Antibody Fv variants modelled against pyocin activator protein PrtN

The target was pyocin activator protein PrtN from Moraxellaceae.

Target sequence: MNSLNSEFTLYSMLTMRYQAPVVQLEIILKDYFPHMNKQSANKRASRQDLPFPVFKSDNSQKSPYLVDLKEFSIYLYKQSQISAKDWRSLHE

Starting Fv, numbered sequentially along each chain: VH: QVQLVQSGAEVKKPGASVKVSCKGSGYIFTAKPIHWVRQAPGQRLEWIGEIIPEFNFAKYNQKFKGRVTLTVDISASTAYMELSSLRSEDTAVYYCARANSDDPLTKFDIWGQGTLVTVSS VL: DVVMTQSPLSLPVTPGEPASISCRSSQSLRFDDDTYLLNWYLQKPGQSPQLLIYGASNRASGVPDRFSGSGSGTDFTLKISRVEAEDVGVYYCMQDVETPDTFGQGTKVEIK

Modelled complex:
């Protein structure tokens, strides 16, 4: 299965899980980075220093950061491929 | 005790590469990002980049784009900075420093001892 | 990049006297309501930098209370109420609001 089909499948499953194409950052942190300090994550979000893009729906400081699940699926797929490559390199 | 111990001084020729190591001890290595900062003689401190083991992610100061690579060896609790295409202007002391991921206000609470890289023909 | 400007660049002091160092940023360092991402570091002769002040006004662990930081927006100050011989070195401010992190030029404090 090529990478495009795998990314689309992951995106589709994520959107089914969250019943939305865009999800608040803190929900993603709870589910995928449960040990991550929320204040530190928000500081990284404000600097665009996370490994996946985040955005706000408006310019309000109080608005939550949002994650496009398509972009998050791309990130997750890339991480899985890097780890698989590293594993193969160590065991070849 | 928490510490960062860096590899020894290096002398390189222009065009070569250098790889500096930074070994962490006394804490959970993967819990804190490692930053790299340099100081040329008589110059201000200059941020090079950081590596975030939890995200398997590095980011760089654009000034060094294409010449710097940050990596980690988690099993050895060691971070590496490789700088390529060295020039005389790259002569500096290179520091690694730990960020505190638990406190967004605190940064560089622990520093390595520094590694002098001298680039001369 | 955010430009950080310190003054003075050289500060000879008499032991026991106060010292004051100014740091100005090219843009606001505000993170939230009363939080500013401005840190102060001291680099003693022959040593690595060490954290003194974080969040503009909070002393790092083990830092004597003769050191204090203040300021907001774009203007920040580090004060030493009574300079001691061990306080000699170069003081740097650093902003942490925008990549890349940037430092001031440094203020060399020395005993005269």
């Amino acid at each position: 299965m090529n990478s495009l089909n795998s990314e689309f499948t992951l995106y589709s499953m994520l959107t089914m899980r969250y019943q939305a194409p865009v999800v608040q950052l803190e929900i993603i942190l709870k589910d995928y980075f449960p040990h991550m300090n929320k204040q530190s994550a928000n500081k990284r979000a404000s600097r665009q220093d996370l490994p996946f893009p985040v955005f706000k729906s408006d310019n309000s400081q109080k608005s939550p950061y949002l994650v496009d699940l398509k972009e998050f699926s791309i990130y997750l797929y890339k991480q899985s491929q890097i780890s698989a490559k590293d594993w193969r390199s160590l065991h070849e | 005790q928490v510490q960062l111990v860096q590899s020894g001084a290096e002398v390189k020729k222009p065009g070569a590469s250098v790889k500096v190591s930074c070994k962490g001890s006394g804490y959970i290595f993967t819990a804190k990002p490692i930053h790299w900062v340099r100081q040329a003689p008589g110059q201000r401190l200059e941020w090079i980049g950081e590596i975030i083991p939890e995200f398997n992610f590095a980011k760089y100061n654009q000034k060094f784009k294409g010449r710097v690579t940050l990596t980690v060896d988690i099993s050895a609790s060691t971070a590496y900075m490789e700088l390529s295409s060295l020039r005389s202007e790259d002569t500096a002391v290179y520091y690694c420093a730990r960020a505190n991921s638990d406190d967004p206000l605190t940064k560089f609470d622990i520093w390595g001892q520094g590694t002098l890289v001298t680039v001369s023909s | 990049d955010v430009v950080m400007t310190q003054s003075p660049l050289s500060l000879p002091v008499t032991p026991g006297e106060p010292a004051s160092i100014s740091c100005r940023s090219s843009q606001s360092l505000r993170f939230d309501d009363d939080t500013y991402l401005l840190n102060w570091y001291l680099q003693k002769p022959g040593q690595s930098p060490q954290l003194l002040i974080y969040g503009a006004s909070n002393r790092a662990s083990g830092v004597p209370d003769r050191f204090s930081g203040s300021g907001s927006g774009t203007d920040f100050t580090l004060k030493i109420s009574r300079v001691e011989a061990e306080d000699v070195g170069v003081y740097y401010c650093m902003q942490d609001v925008e990549t890349p992190d940037t430092f001031g030029q440094g203020t060399k404090v020395e005993i005269k």

All structures and changes in binding were computed predictions, and none was checked by experiment.

The first variant carried four heavy-chain edits: E to Y at position 50, I to M at 52, E to R at 54 and N to G at 100. Heavy-chain E50 had lain near the like-charged target D49, I52 had grazed target R44 and D49, E54 had hydrogen-bonded to target H35, and N100 had made no lasting contact. Predicted binding was weaker than for the parent sequence, meaning the best design so far. The variant could not be placed reliably on the target, leaving the cause unclear.

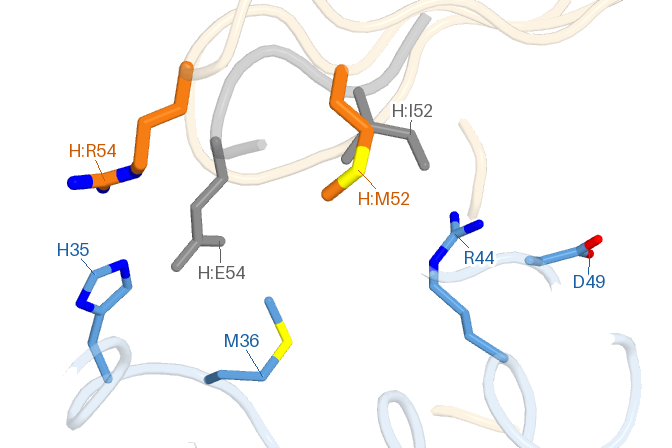
Heavy-chain E to R at 54 and I to M at 52, overlaid on the parent pose near target H35, M36, R44 and D49, with old side chains gray, new ones orange and target residues blue. Only one of the repeated predictions is pictured each time, with dashes for its possible hydrogen bonds; a bond that most other predictions lack is treated as absent in the text.

The second variant had four light-chain edits: F to Y at position 31, L to I at 37, D to S at 96 and D to E at 101. Light-chain F31 and L37 had rested against target K43, while both aspartates had formed salt bridges with target R47, and light-chain D96 with K43 too. Predicted affinity fell. No dependable structure emerged, although removing an acid from beside two basic residues was a plausible cost.

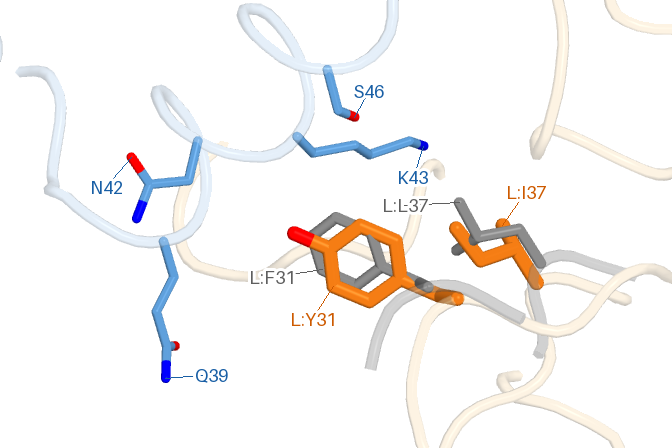
Light-chain F to Y at 31 and L to I at 37, with target Q39, N42, K43 and S46.

Heavy-chain E to M at position 50 replaced the acid next to target D49. Predicted binding was essentially unchanged. The methionine only brushed D49, so relieving the charge repulsion apparently brought no net benefit.

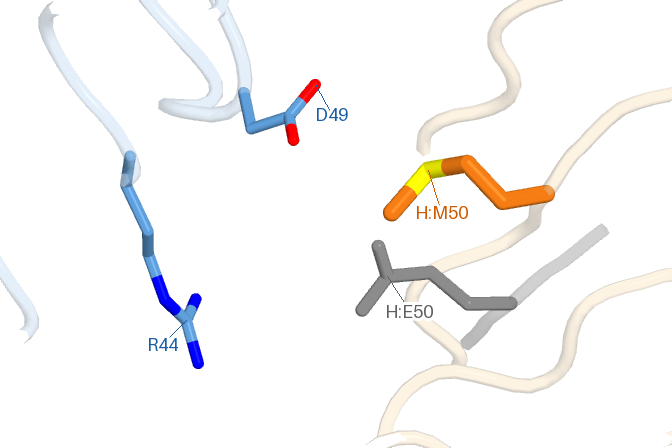
Heavy-chain E to M at 50, with target R44 and D49.

Heavy-chain E to G at position 54 was paired with light-chain V to L at 97. The glutamate had hydrogen-bonded to target H35, and the valine had grazed target R47. By the model, this variant was less likely to bind. Its placement was uncertain, so loss of the H35 bond remained only a possible explanation.

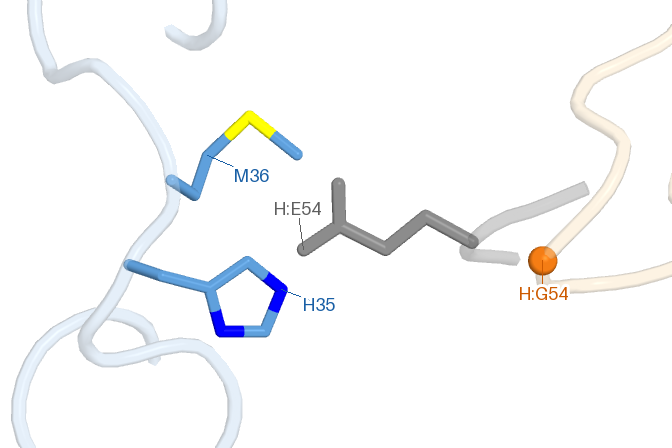
Heavy-chain E to G at 54, overlaid on the parent pose near target H35 and M36.

Heavy-chain F to M at position 55 replaced a ring lying against target F33, M36 and P51. Predicted affinity rose, and this variant became the parent sequence. Methionine kept those contacts, reached target L50 and formed a backbone hydrogen bond to target Y75. Heavy-chain A31, I52 and E54 also settled against target H35, M36 and F33, respectively. A flexible side chain probably fitted this hydrophobic patch better than a rigid ring.

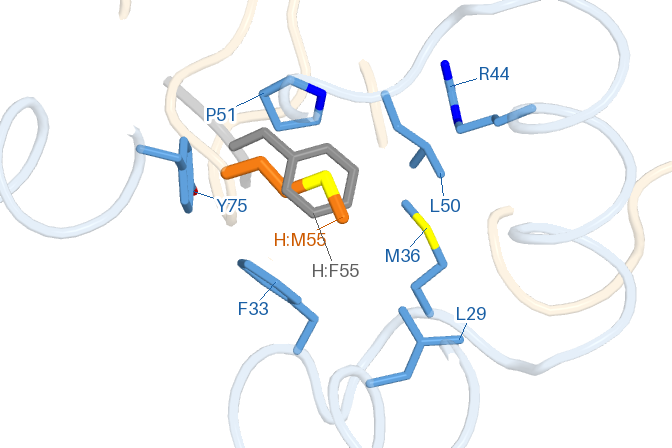
Heavy-chain F to M at 55, with target F33, M36, L50, P51 and Y75.

The next variant combined heavy-chain A to G at position 31 with light-chain T to S at 99. The alanine had contacted target H35, and the threonine had hydrogen-bonded to target R47 and D49. It ranked level with the parent sequence and was not kept. Both smaller residues scarcely reached their partners, but new contacts, from heavy-chain S101 to target N37 and light-chain D32 to target Q61, may have compensated.

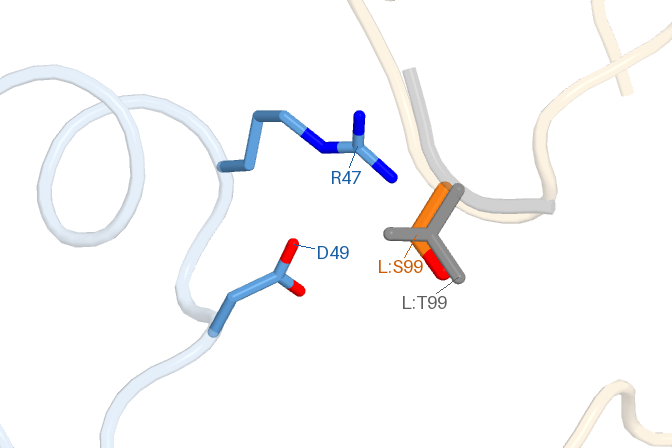
Light-chain T to S at 99, with target R47 and D49.

Light-chain F to Y at position 31 came with light-chain E to K at 98. The phenylalanine had lain against target K43, and the glutamate had grazed target R47. The variant was predicted to bind better, and both edits were carried forward. Tyrosine kept the packing and added a hydrogen bond to the K43 backbone, while the new lysine stayed peripheral. The heavy chain also gained contacts with target H35, M36 and N37. The tyrosine hydroxyl offered a likely explanation, although this edit was not isolated and had not rescued the second variant.

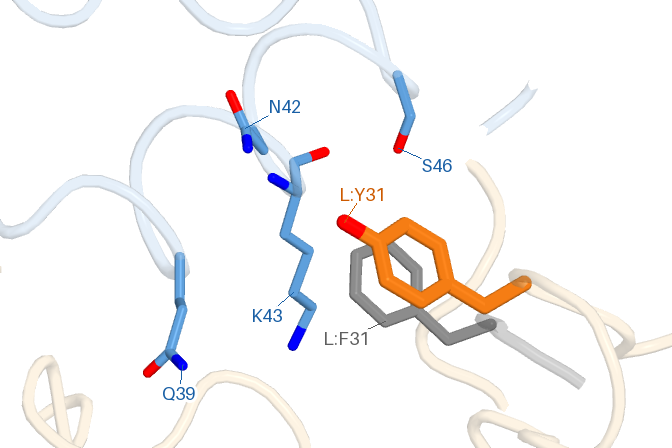
Light-chain F to Y at 31, with target Q39, N42, K43 and S46.

Heavy-chain S to L at position 101 altered a residue whose backbone hydrogen-bonded to target N37 and S40. Predicted binding was weaker. Leucine kept bonds to both and pressed against target H35 and M36, but heavy-chain I28, I52 and E54 each lost an interaction with that pair. Despite new hydrogen bonds elsewhere, its hydrophobic bulk may have displaced neighbouring loops.

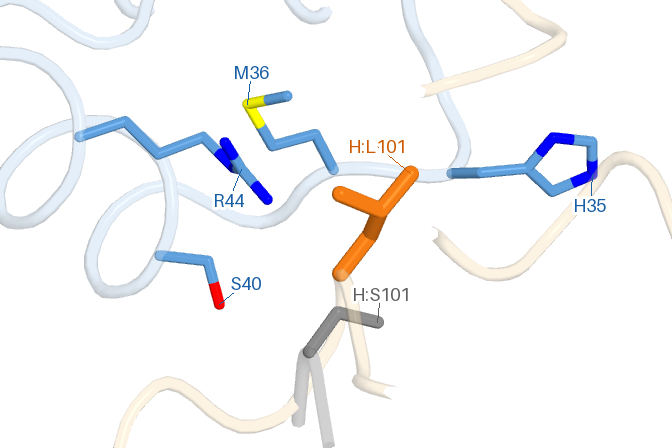
Heavy-chain S to L at 101, with target H35, M36, S40 and R44.

Heavy-chain S to E at position 101 replaced the same serine beside target N37 and S40. Predicted affinity held steady, and serine was retained. Glutamate preserved the backbone bonds and added side-chain contacts with S40 and a salt bridge to target R44. The cost of stripping water from its charge may have cancelled these gains.

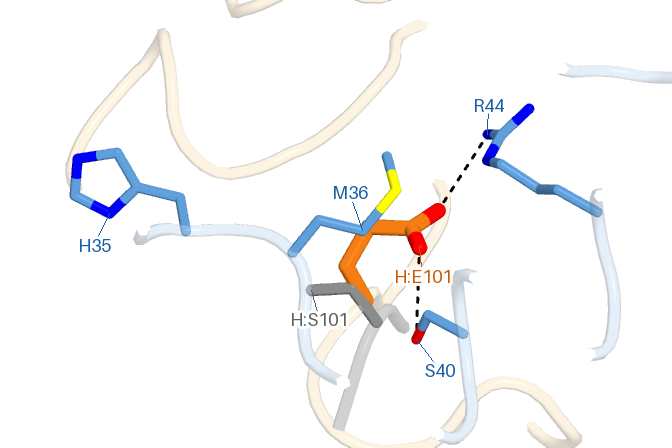
Heavy-chain S to E at 101, with target H35, M36, S40 and R44.

Heavy-chain P to D at position 33 and light-chain D to S at 32 changed residues in marginal contact with target R44 and Q61, respectively. Predicted affinity fell sharply. The new aspartate formed a salt bridge with R44, the serine remained marginal, and heavy-chain F57 lost its packing against target D49. These contacts did not explain so large a fall, though the proline may have supported the shape of its loop.

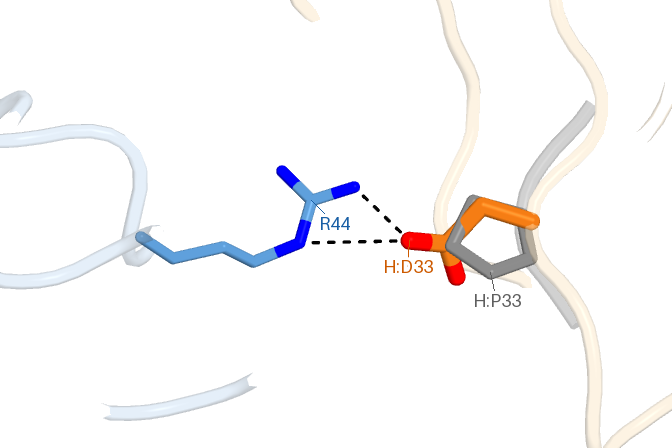
Heavy-chain P to D at 33, with target R44.

Heavy-chain T to I at position 30, E to Q at 54 and P to A at 104 were combined with light-chain T to S at 99. On the target, heavy-chain T30 had grazed H35, the glutamate had engaged F33, H35 and M36, the proline had rested on Q39 and K43, and light-chain T99 had bonded to R47 and D49. Predicted binding was about the same, and the parent sequence stood. Isoleucine packed against H35 and alanine preserved the proline's contacts, whereas the hydrogen bonds to M36, R47 and D49 were lost. Gains and losses may have balanced.

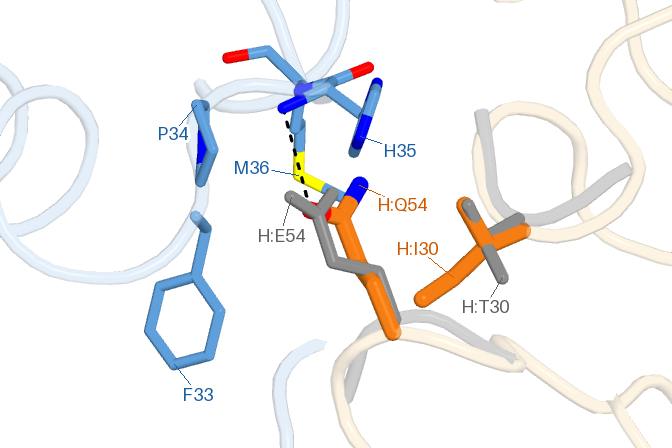
Heavy-chain E to Q at 54 and T to I at 30, with target F33, P34, H35 and M36.

Heavy-chain T to I at position 30 and light-chain T to S at 99 then recurred alongside heavy-chain A to N at 99 and K to Q at 107. The alanine had made no stable contact, and the lysine had sat near the like-charged target K43 and R47. This variant ranked higher, and all four edits entered the parent sequence. Isoleucine and serine behaved as before, asparagine found no steady partner, and glutamine only brushed K43. Heavy-chain K59 gained a hydrogen bond to the target R47 backbone. Relief of charge repulsion was a plausible reason, although no edit was tested alone.

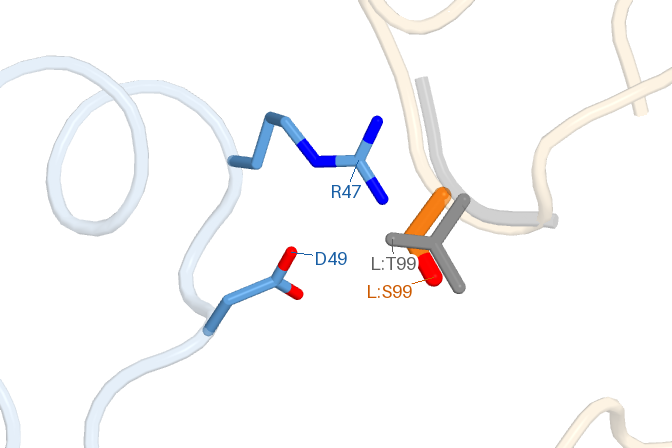
Light-chain T to S at 99, with target R47 and D49.

Light-chain D to W at position 101 replaced a salt-bridge partner of target R47. The variant was predicted to bind worse. Tryptophan lay against R47, and heavy-chain K59 lost its bond to that residue's backbone. A large neutral ring probably suited this basic site less well than a small acid.

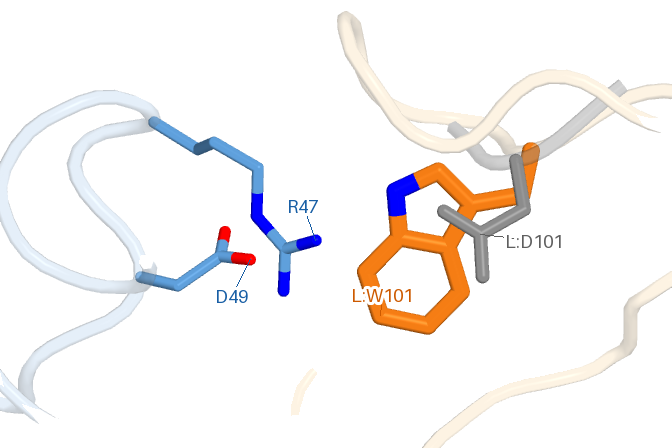
Light-chain D to W at 101, with target R47 and D49.

Another variant joined heavy-chain N to D at position 56 and P to L at 104 with light-chain Y to F at 31 and D to S at 33. On the target, the asparagine had bonded to Q79, the proline had contacted Q39, S40 and K43, the tyrosine had engaged K43, and the aspartate had grazed Q61. It ranked lower. The Q79 bond survived, but leucine lost the S40 contact, phenylalanine could not bond to the K43 backbone, and serine made no steady contact. The result was consistent with a useful tyrosine hydroxyl, without isolating its effect.

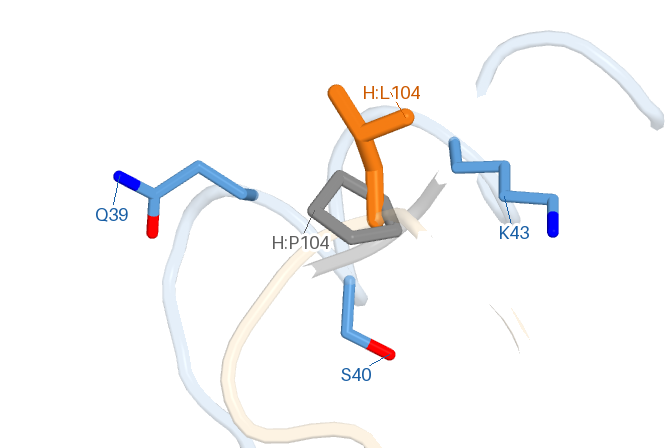
Heavy-chain P to L at 104, with target Q39, S40 and K43.

Heavy-chain P to V at position 104 changed only the proline against target Q39, S40 and K43. By the model, binding was about as likely as before, and proline was kept. Valine held the Q39 and K43 contacts. Target R47 lost its links to light-chain D101 and heavy-chain K59 but gained a backbone hydrogen bond from light-chain V97, suggesting that its partners could rearrange at little cost.

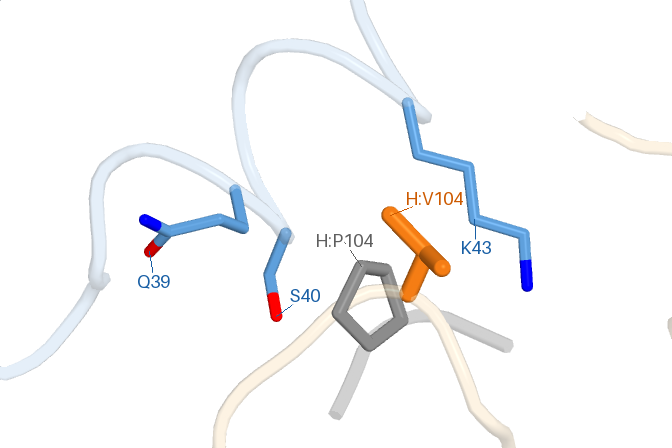
Heavy-chain P to V at 104, with target Q39, S40 and K43.

Heavy-chain M to L at position 55 was paired with light-chain D to E at 96. The methionine had contacted target F33, M36, L50, P51 and Y75, and the aspartate had engaged target K43 and R47. Predicted binding was much weaker. Leucine no longer reached L50, and although glutamate kept the aspartate's interactions, heavy-chain K59 and P104 lost hydrogen bonds to target R47 and K43, respectively. Either the branched leucine or the longer acid may have disturbed a close fit.

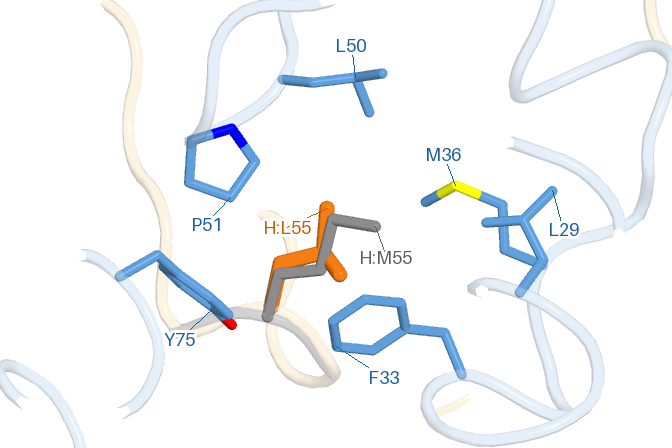
Heavy-chain M to L at 55, with target F33, M36, L50, P51 and Y75.

The best design overall was the twelfth variant, which was predicted to bind far better than the start and had a confidently modelled interface. It carried heavy-chain I30, M55, N99 and Q107, and light-chain Y31, K98 and S99.

Final sequence: VH: QVQLVQSGAEVKKPGASVKVSCKGSGYIFIAKPIHWVRQAPGQRLEWIGEIIPEMNFAKYNQKFKGRVTLTVDISASTAYMELSSLRSEDTAVYYCARNNSDDPLTQFDIWGQGTLVTVSS VL: DVVMTQSPLSLPVTPGEPASISCRSSQSLRYDDDTYLLNWYLQKPGQSPQLLIYGASNRASGVPDRFSGSGSGTDFTLKISRVEAEDVGVYYCMQDVKSPDTFGQGTKVEIK

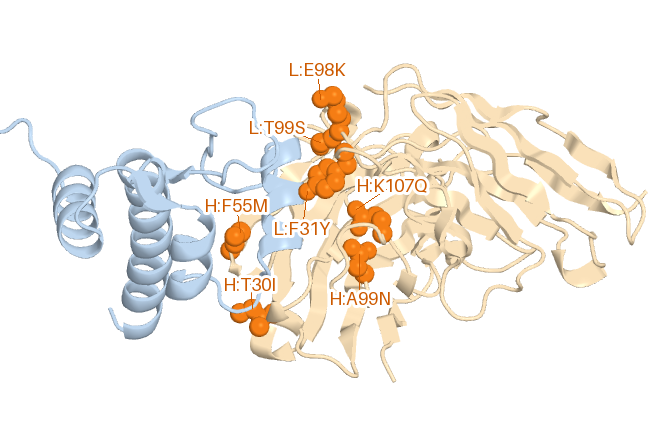
The final complex, with the target pale blue, the binder pale orange and side chains that differ from the start shown as orange spheres.

Overall, the predictions favored a flexible hydrophobic methionine at heavy-chain 55 against target F33, M36, L50 and P51, flanked by heavy-chain I52 and F57, with a hydrogen-bonding residue at heavy-chain 54 beside target H35. Around target K43 and R47, they favored short acids at light-chain 96 and 101, tyrosine at light-chain 31 and a neutral residue at heavy-chain 107, although most of this evidence came from combined edits. Heavy-chain 104 accepted compact nonpolar side chains. The predictions argued against bulky hydrophobic residues at position 101 of either chain and, less certainly, against replacing heavy-chain P33. An added salt bridge to target R44 was not enough to raise predicted affinity.